# A nanobody against a PaaI family thioesterase

We begin with a nanobody whose three CDR loops rest on a patch of helix, strand and loop on a PaaI family thioesterase from Bacteroidota.

The target: MIKKILNPYRKIENYSCFGCSPTNPIGLRLNFLEKGDEIICEWEPSNLYEGWINILHGGIQATLIDEIASWAVFVKIGLAGVTRDISVKYRKPVYVSDGKVTCKAKVLGIQRNLANIAVELYSKDVLCAEGKVVYFLFSLDESQEKFKYPGVEAFYEK

The starting binder: QVQLQESGGGLVEAGGSLRLSCLGSGLSGNVYRMGWFRQAPGKEREFVASIYLRISITNYADSVKGRFTISRDNAKNTVYLQMSSLKPEDTAVYYCAGYRSDTTKVWGQGTQVTVSS

In silico complex, binder last:
């Protein structure tokens, strides 16, 4: 069963996240889905995000990986946090002309306040990049008070 | 307001099994992880097991690994502790806990488990 994940941060005044704000004119405007233990993002690249001609910039790939990892934290762990460490292995070029890029994220484990998240990035069903993200987790009180985390229920339709 | 109610405690012979239940209300937005702790007479409360509410990541104290299993039923807002191969050393009051952080928890009232030899 695939579920749509809502973006409750749309309600925050001046919300302009480069990854997921729908109103950032230069952003990626990402949307997310949940399937079992995985978070999924499908994204259509354009020429605006190239590195070499027709090749999706490695930094944009890292941004996709970082962003989907944060969304795995939001909906699978139920806390806010910040990226402590991101490691990306690029296996194959991602061509902009090949269209849709698919990312899949899974929480591998949690030690104390550190979450380990694995991310795979696909183009045309081929694994092109892998990410390992370590996310520093805030307490629930900190998430709510300092980072306006609205609680996991806000990410899903009633 | 989070409320937790344990049930399923009782008297059981060594080697036996028992399943504890923790019924929760008000969990969403107030806790992110649930767990079981226990306290024997004259001892400090100790961690037994925990589980995250939305992902199947579990943790166990070394003393119960392989004998106890924590699980949850989201539809019933209930967390279970299946205890097997029980020993007299498992005798304690068992408490359900809802985590707000590693150090801040909401507690249930407790349920007594007594393992006779």
């Amino acid at each position: 069963m695939i579920k749509k994940i809502l973006n409750p941060y749309r309600k925050i005044e001046n919300y302009s996240c480069f990854g997921c704000s729908p109103t950032n004119p230069i952003g990626l405007r990402l949307n997310f889905l949940e399937k079992g233990d995985e978070i999924i993002c499908e994204w259509e690249p354009s020429n605006l995000y190239e590195g070499w001609i027709n090749i999706l910039h490695g930094g944009i790939q890292a941004t996709l990986i970082d962003e989907i990892a944060s969304w795995a934290v939001f909906v699978k762990i139920g806390l806010a946090g910040v990226t402590r460490d991101i490691s990306v292995k690029y296996r194959k070029p991602v061509y902009v002309s090949d269209g849709k890029v698919t990312c899949k994220a899974k929480v591998l484990g949690i030690q104390r306040n550190l979450a380990n998240i694995a991310v795979e990035l696909y183009s045309k069903d081929v694994l092109c990049a892998e990410g390992k993200v370590v996310y520093f987790l805030f307490s629930l009180d900190e998430s709510q008070e300092k980072f306006k985390y609205p609680g996991v229920e806000a990410f899903y339709e009633k | 307001q989070v409320q937790l109610q344990e049930s399923g405690g009782g008297l059981v012979e060594a080697g036996g099994s028992l399943r504890l239940s923790c019924l929760g209300s008000g969990l969403s937005g107030n806790v992110y992880r649930m767990g079981w702790f226990r306290q024997a007479p004259g001892k400090e409360r100790e961690f037994v097991a925990s589980i995250y509410l939305r992902i199947s990541i579990t943790n166990y104290a070394d003393s119960v690994k392989g004998r106890f299993t924590i699980s949850r039923d989201n539809a019933k807002n209930t967390v279970y502790l299946q205890m097997s191969s029980l020993k007299p050393e498992d005798t304690a009051v068992y408490y359900c806990a809802g985590y707000r952080s590693d150090t801040t928890k909401v507690w249930g009232q407790g349920t007594q488990v007594t393992v006779s030899s």

Numbering runs sequentially along each chain, not by an antibody scheme. Every structure and binding effect here comes from computation, not experiment.

In the binder's CDR1, S28 and G29 hydrogen-bond to target E153 and Q144, while Y32 leans on target L79. CDR2 lays Y52, I55 and I57 across a largely nonpolar surface, and its R54 forms a salt bridge with target E34. In CDR3, R100 pairs with target D141, and S101 touches target S139. We compare each mutant with the parent, the best design so far.

## 1. S28Q and G29A

Together, S28Q and G29A are predicted to be neutral. Binder Q28 still touches target E153 but loses serine's hydrogen bond, while A29 keeps the backbone bond to target Q144. The lost bond seems dispensable here, but with nothing gained, we keep the starting design.

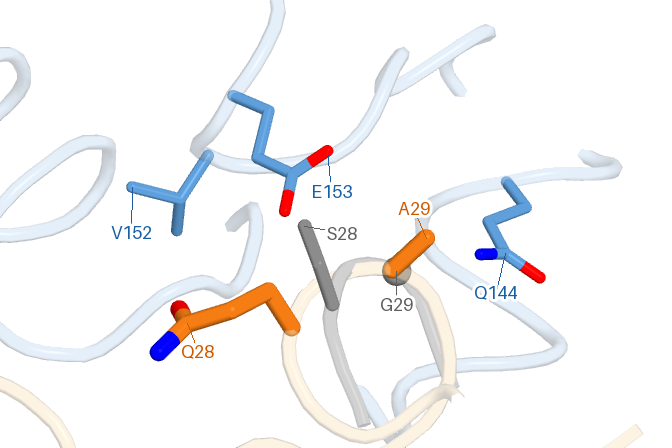
G29A and S28Q near target Q144, V152 and E153, with old side chains gray, new ones orange and target residues blue. These views use one predicted model apiece and draw its polar contacts as dashes; the description keeps to bonds found in a majority of the models.

## 2. Y32Q and R100N

Y32Q with R100N is computed to be strongly unfavorable. In the parent, Y32 covers target L79, and R100 lies along target L140 to reach D141. The mutant cannot be placed reliably, perhaps because smaller amides supply neither the nonpolar surface nor the charge.

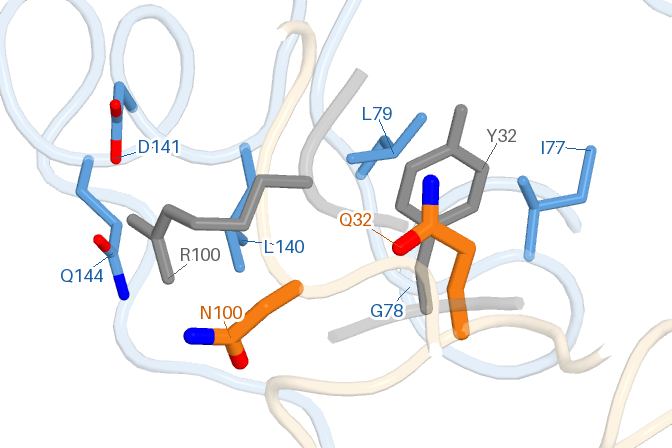
R100N and Y32Q with target L79, L140 and D141.

## 3. G29N and D102E

G29N and D102E give a better predicted binder. N29 keeps the backbone bond to target Q144, meets G151 and hydrogen-bonds to the backbone of V152. Binder D102 only grazed target R112, whereas the longer E102 rests against it. Either gain might outweigh the hydrogen bond lost between binder R100 and target Q144. We carry both replacements forward.

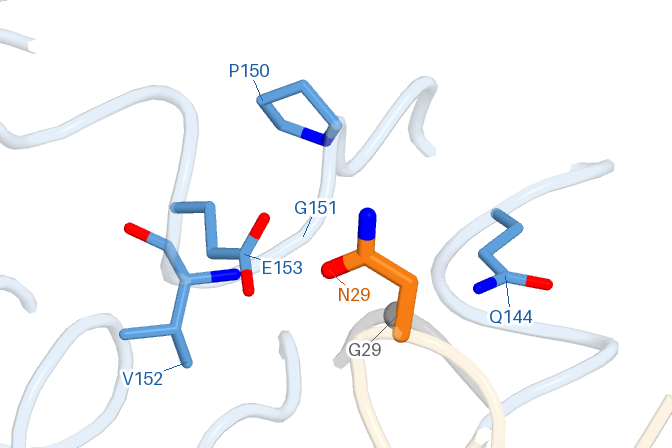
G29N beside target Q144, G151 and V152.

## 4. N29S and E102P

N29S plus E102P is predicted to be highly deleterious, and no dependable binding mode emerges. Serine may be too short to reach the target's V152 backbone, while proline constrains CDR3 and removes the side chain that met target R112.

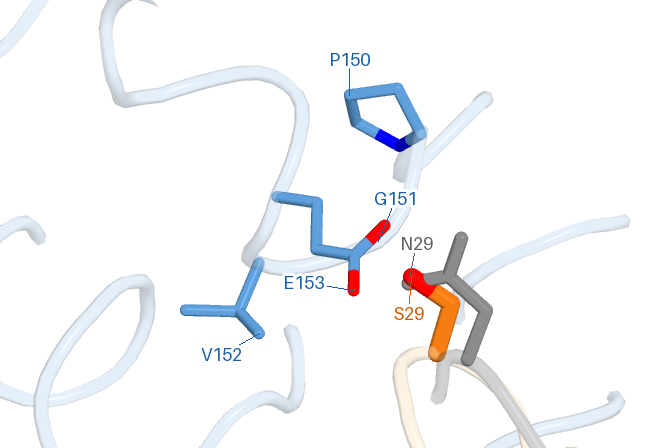
N29S beside target G151, V152 and E153.

## 5. Y52W and I55P

With Y52W and I55P, we get a far poorer predicted binder. The parent's Y52 contacts target I77 and I110, and its I55 contacts K76 and V107. The mutant's placement is uncertain; a larger ring could crowd this surface, or proline could distort CDR2.

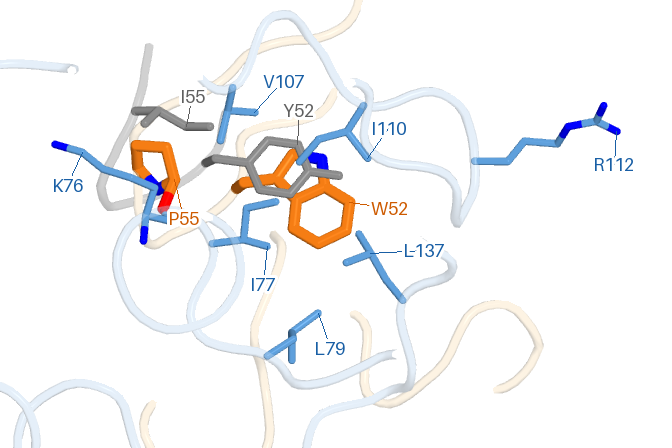
Y52W and I55P with target K76, I77, V107 and I110.

## 6. R54H and I57Y

The combination of R54H and I57Y is computed to be very unfavorable. H54 still touches target K76 and V152, but arginine's salt bridge to E34 and hydrogen bonds to V75 and Y156 disappear. Binder N29 and R100 lose contacts too. Y57 gains a hydrogen bond to the target's I110 backbone, so the missing arginine looks the likelier cause.

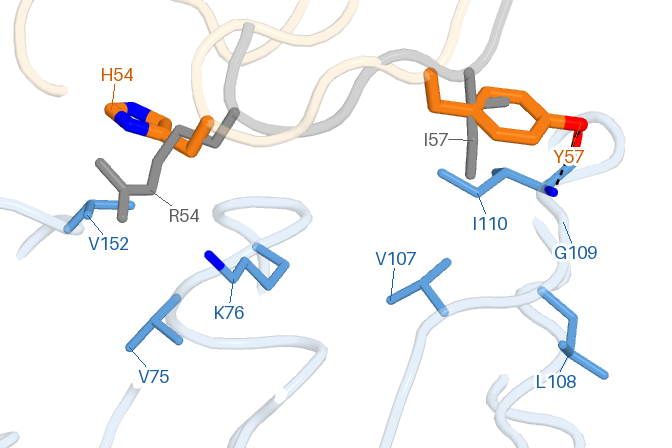
R54H and I57Y with target V75, K76, I110 and V152.

## 7. Y52R and E102Q

Y52R with E102Q is predicted to be severely deleterious, leaving no trustworthy pose. Arginine puts a charge where tyrosine met the target's nonpolar I77 and I110, and glutamine removes a negative charge beside target R112. Either could be costly.

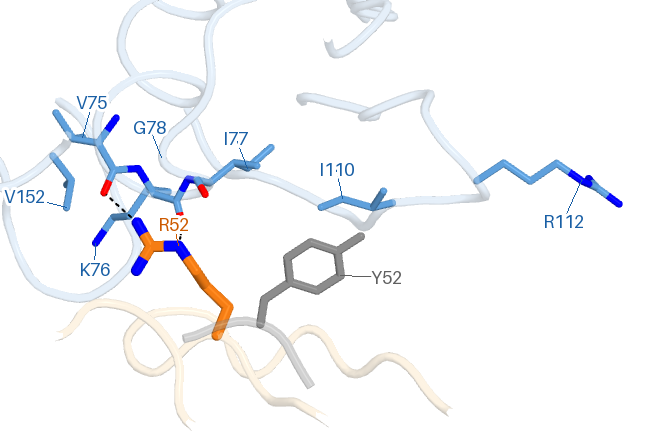
Y52R near target I77, I110 and R112.

## 8. N29R and I55Q

The N29R, I55Q mutant is a much poorer predicted binder. Its contacts are unresolved, so we reason from the parent. Arginine may not fit where asparagine meets target G151 and V152, and polar glutamine may suit target V107 less than isoleucine does.

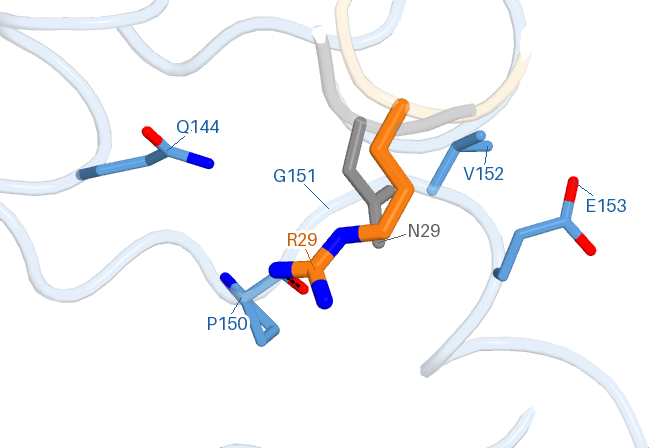
N29R beside target Q144, G151 and V152.

## 9. N29F and R100K

N29F and R100K are computed to be unfavorable together. The nanobody shifts: F29 trades asparagine's hydrogen bonds for contact with target E153, and K100 finds no lasting partner where arginine held L140 and D141. Binder N30 and Y32 gain contacts, apparently too little to compensate, and binder R54 loses its salt bridge to target E34.

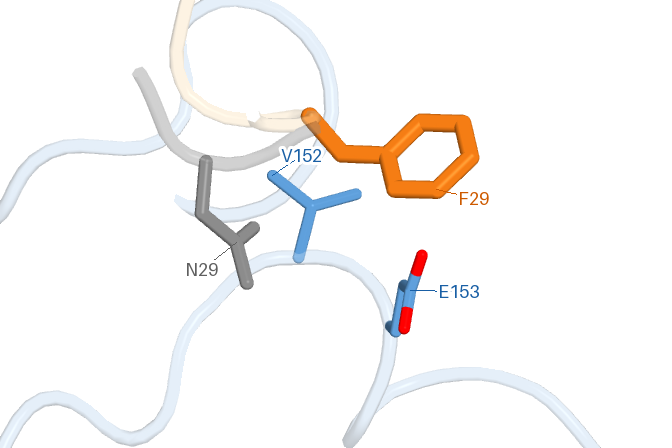
N29F near target V152 and E153, with the old binder laid onto the new pose.

## 10. I55L and E102Y

I55L and E102Y are computed to be favorable together. Their partners stay the same: target K76 and V107 for L55, and target R112 for Y102. Binder Y52 and I57 actually lose contact with target I77 and I110, respectively, so the contacts do not explain the gain. Leucine's shape may fit better, or tyrosine may offer arginine a broader face. This mutant becomes the parent.

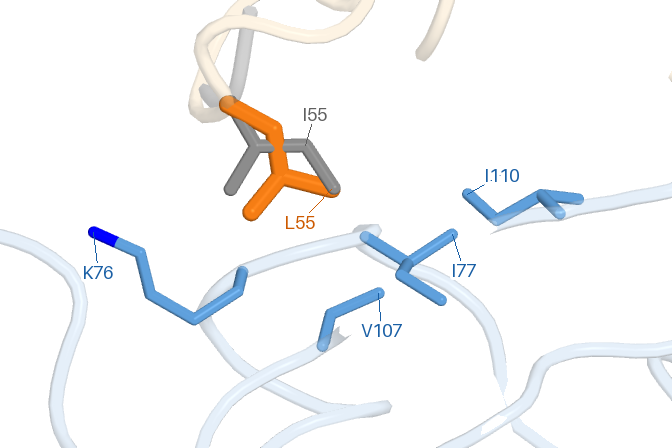
I55L with target K76, I77, V107 and I110.

## 11. N29L and L55Y

N29L plus L55Y is predicted to be strongly deleterious, and the complex becomes uncertain. Leucine's side chain cannot hydrogen-bond to the target backbone at V152 and E153, both now engaged by the parent's N29. Tyrosine may also be too bulky beside target K76 and V107.

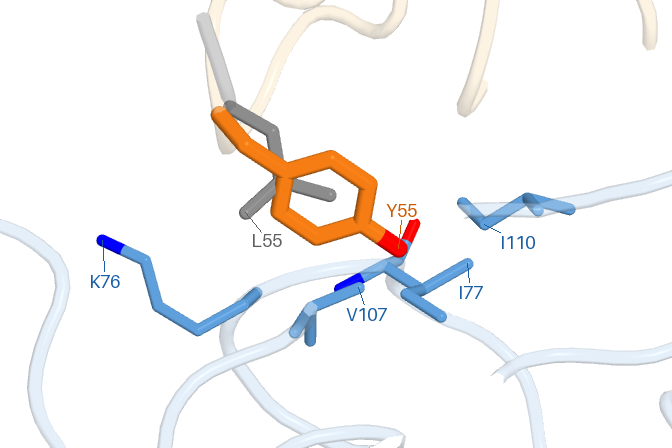
L55Y near target K76 and V107, with the mutant laid onto the parent's pose.

## 12. L55M and R100G

L55M and R100G yield a far poorer predicted binder, with no convincing placement. Methionine keeps a nonpolar chain for target K76 and V107, but glycine removes the whole side chain that met L140 and D141. We suspect glycine, though the pair cannot settle that.

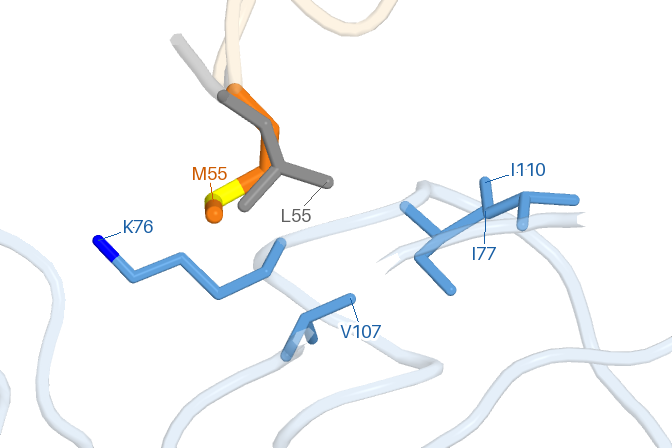
L55M beside target K76 and V107.

## 13. R100I and Y102H

R100I with Y102H is computed to be highly unfavorable. Isoleucine cannot preserve the salt bridge to target D141, and histidine offers target R112 a smaller ring. These are plausible costs, but the mutant's pose is too doubtful to check them.

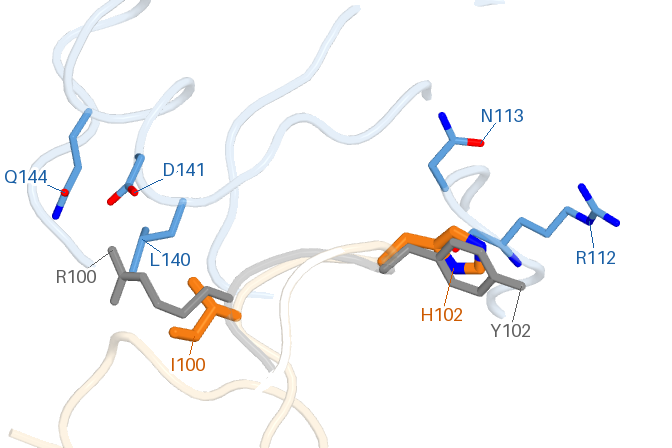
R100I and Y102H with target R112, L140 and D141.

## 14. N30R and Y102D

N30R with Y102D is predicted to be deleterious. Binder position 30 only brushes target L140, before and after. D102 stays against target R112 and even adds a salt bridge. Notice that a new charge pair need not improve a design: tyrosine's ring may be worth more, or R30 may carry an unseen cost.

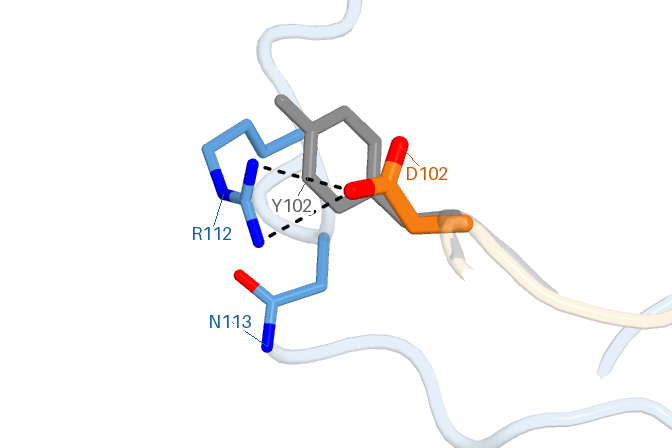
Y102D beside target R112 and N113.

## 15. Y32R and Y52D

Y32R and Y52D make a much poorer predicted binder, without a well-defined pose. In the parent, Y32 covers target I77 and L79, and Y52 covers I110. Charged groups are costly to strip of water, which probably makes them poor partners for this hydrophobic patch.

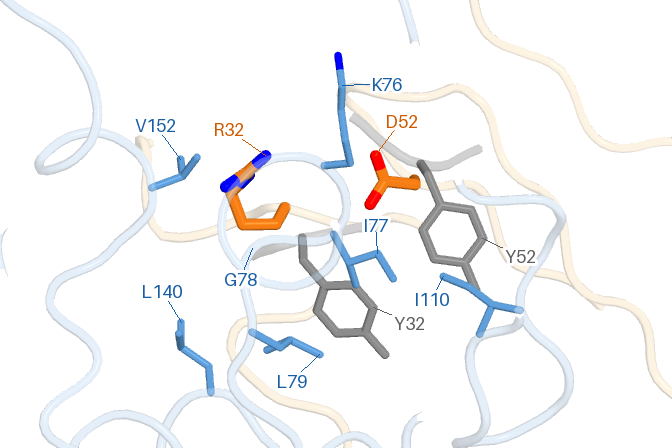
Y32R and Y52D with target I77, L79 and I110.

## 16. R54K and R100K

R54K plus R100K is computed to be strongly unfavorable. Both charges survive, yet the binder is no longer placed reliably. At one site or both, pairing with target E34 or D141 may depend on arginine's reach and its flat, hydrogen-bonding tip.

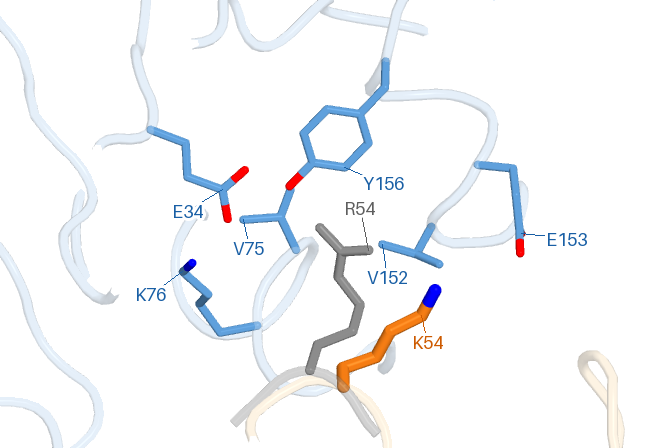
R54K among target E34, V75, K76 and Y156.

## 17. N30D and Y52F

N30D and Y52F are predicted to be highly deleterious together, and the binding mode is unresolved. The parent's N30 hardly meets target L140, and its Y52 touches target I110 with no hydrogen bond to the target. These contacts do not explain so large a loss.

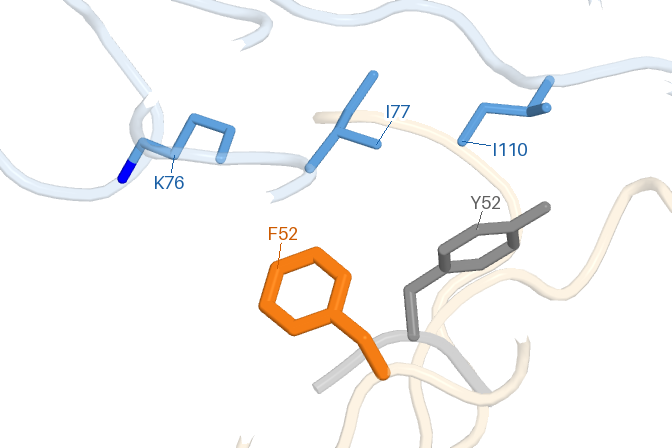
Y52F near target K76, I77 and I110.

## 18. L55I and Y102I

The L55I, Y102I mutant is a far poorer predicted binder. I55 keeps target K76 and V107, I102 touches N113 as well as R112, and binder Y52 and I57 regain earlier contacts, so lost partners cannot explain it. Since earlier parents tolerated I55, isoleucine at 102 is the stronger suspect.

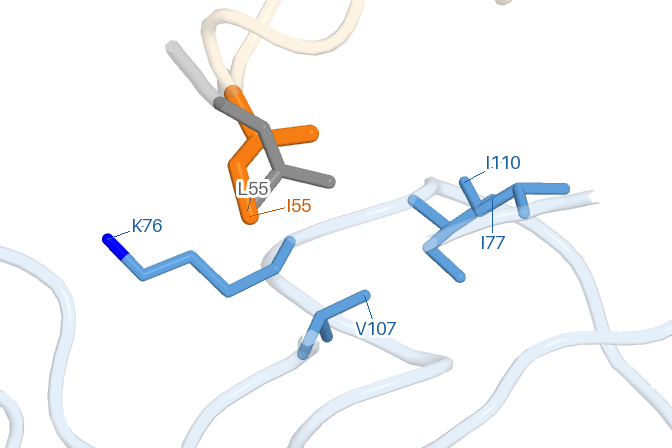
L55I beside target K76 and V107.

## What this target wants

The best design is mutant 10, a far better predicted binder than the start, with a confidently modelled interface. Its net replacements are G29N, I55L and D102Y.

Its sequence: QVQLQESGGGLVEAGGSLRLSCLGSGLSNNVYRMGWFRQAPGKEREFVASIYLRLSITNYADSVKGRFTISRDNAKNTVYLQMSSLKPEDTAVYYCAGYRSYTTKVWGQGTQVTVSS

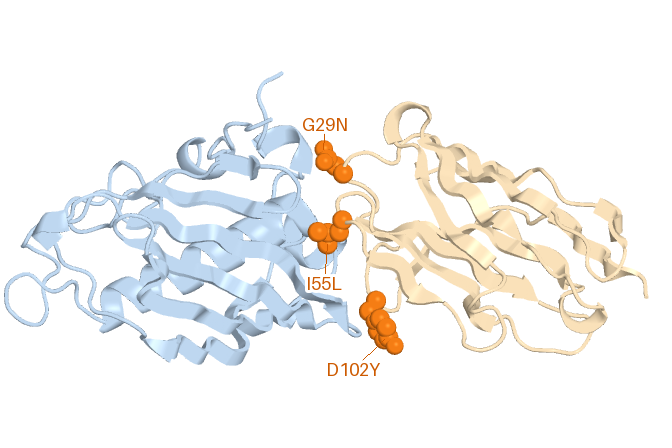
The final complex, with the target pale blue, the binder pale orange and side chains that differ from the start as orange spheres.

Replacements came in pairs, so each position's preference is an inference. The predictions favor arginines at binder positions 54 and 100, reaching target E34 and D141. They favor tyrosines at 32 and 52 over the target's hydrophobic I77, L79 and I110, and leucine at 55 against K76 and V107. They also favor asparagine at 29, hydrogen-bonding to the target backbone at V152 and E153, and tyrosine at 102 against target R112.

They argue against charges on the hydrophobic patch, prolines at 55 or 102, and bulky side chains at 29. Even conservative replacements deserve caution, since the mutants carrying lysine for arginine or phenylalanine for tyrosine are all poorer predicted binders.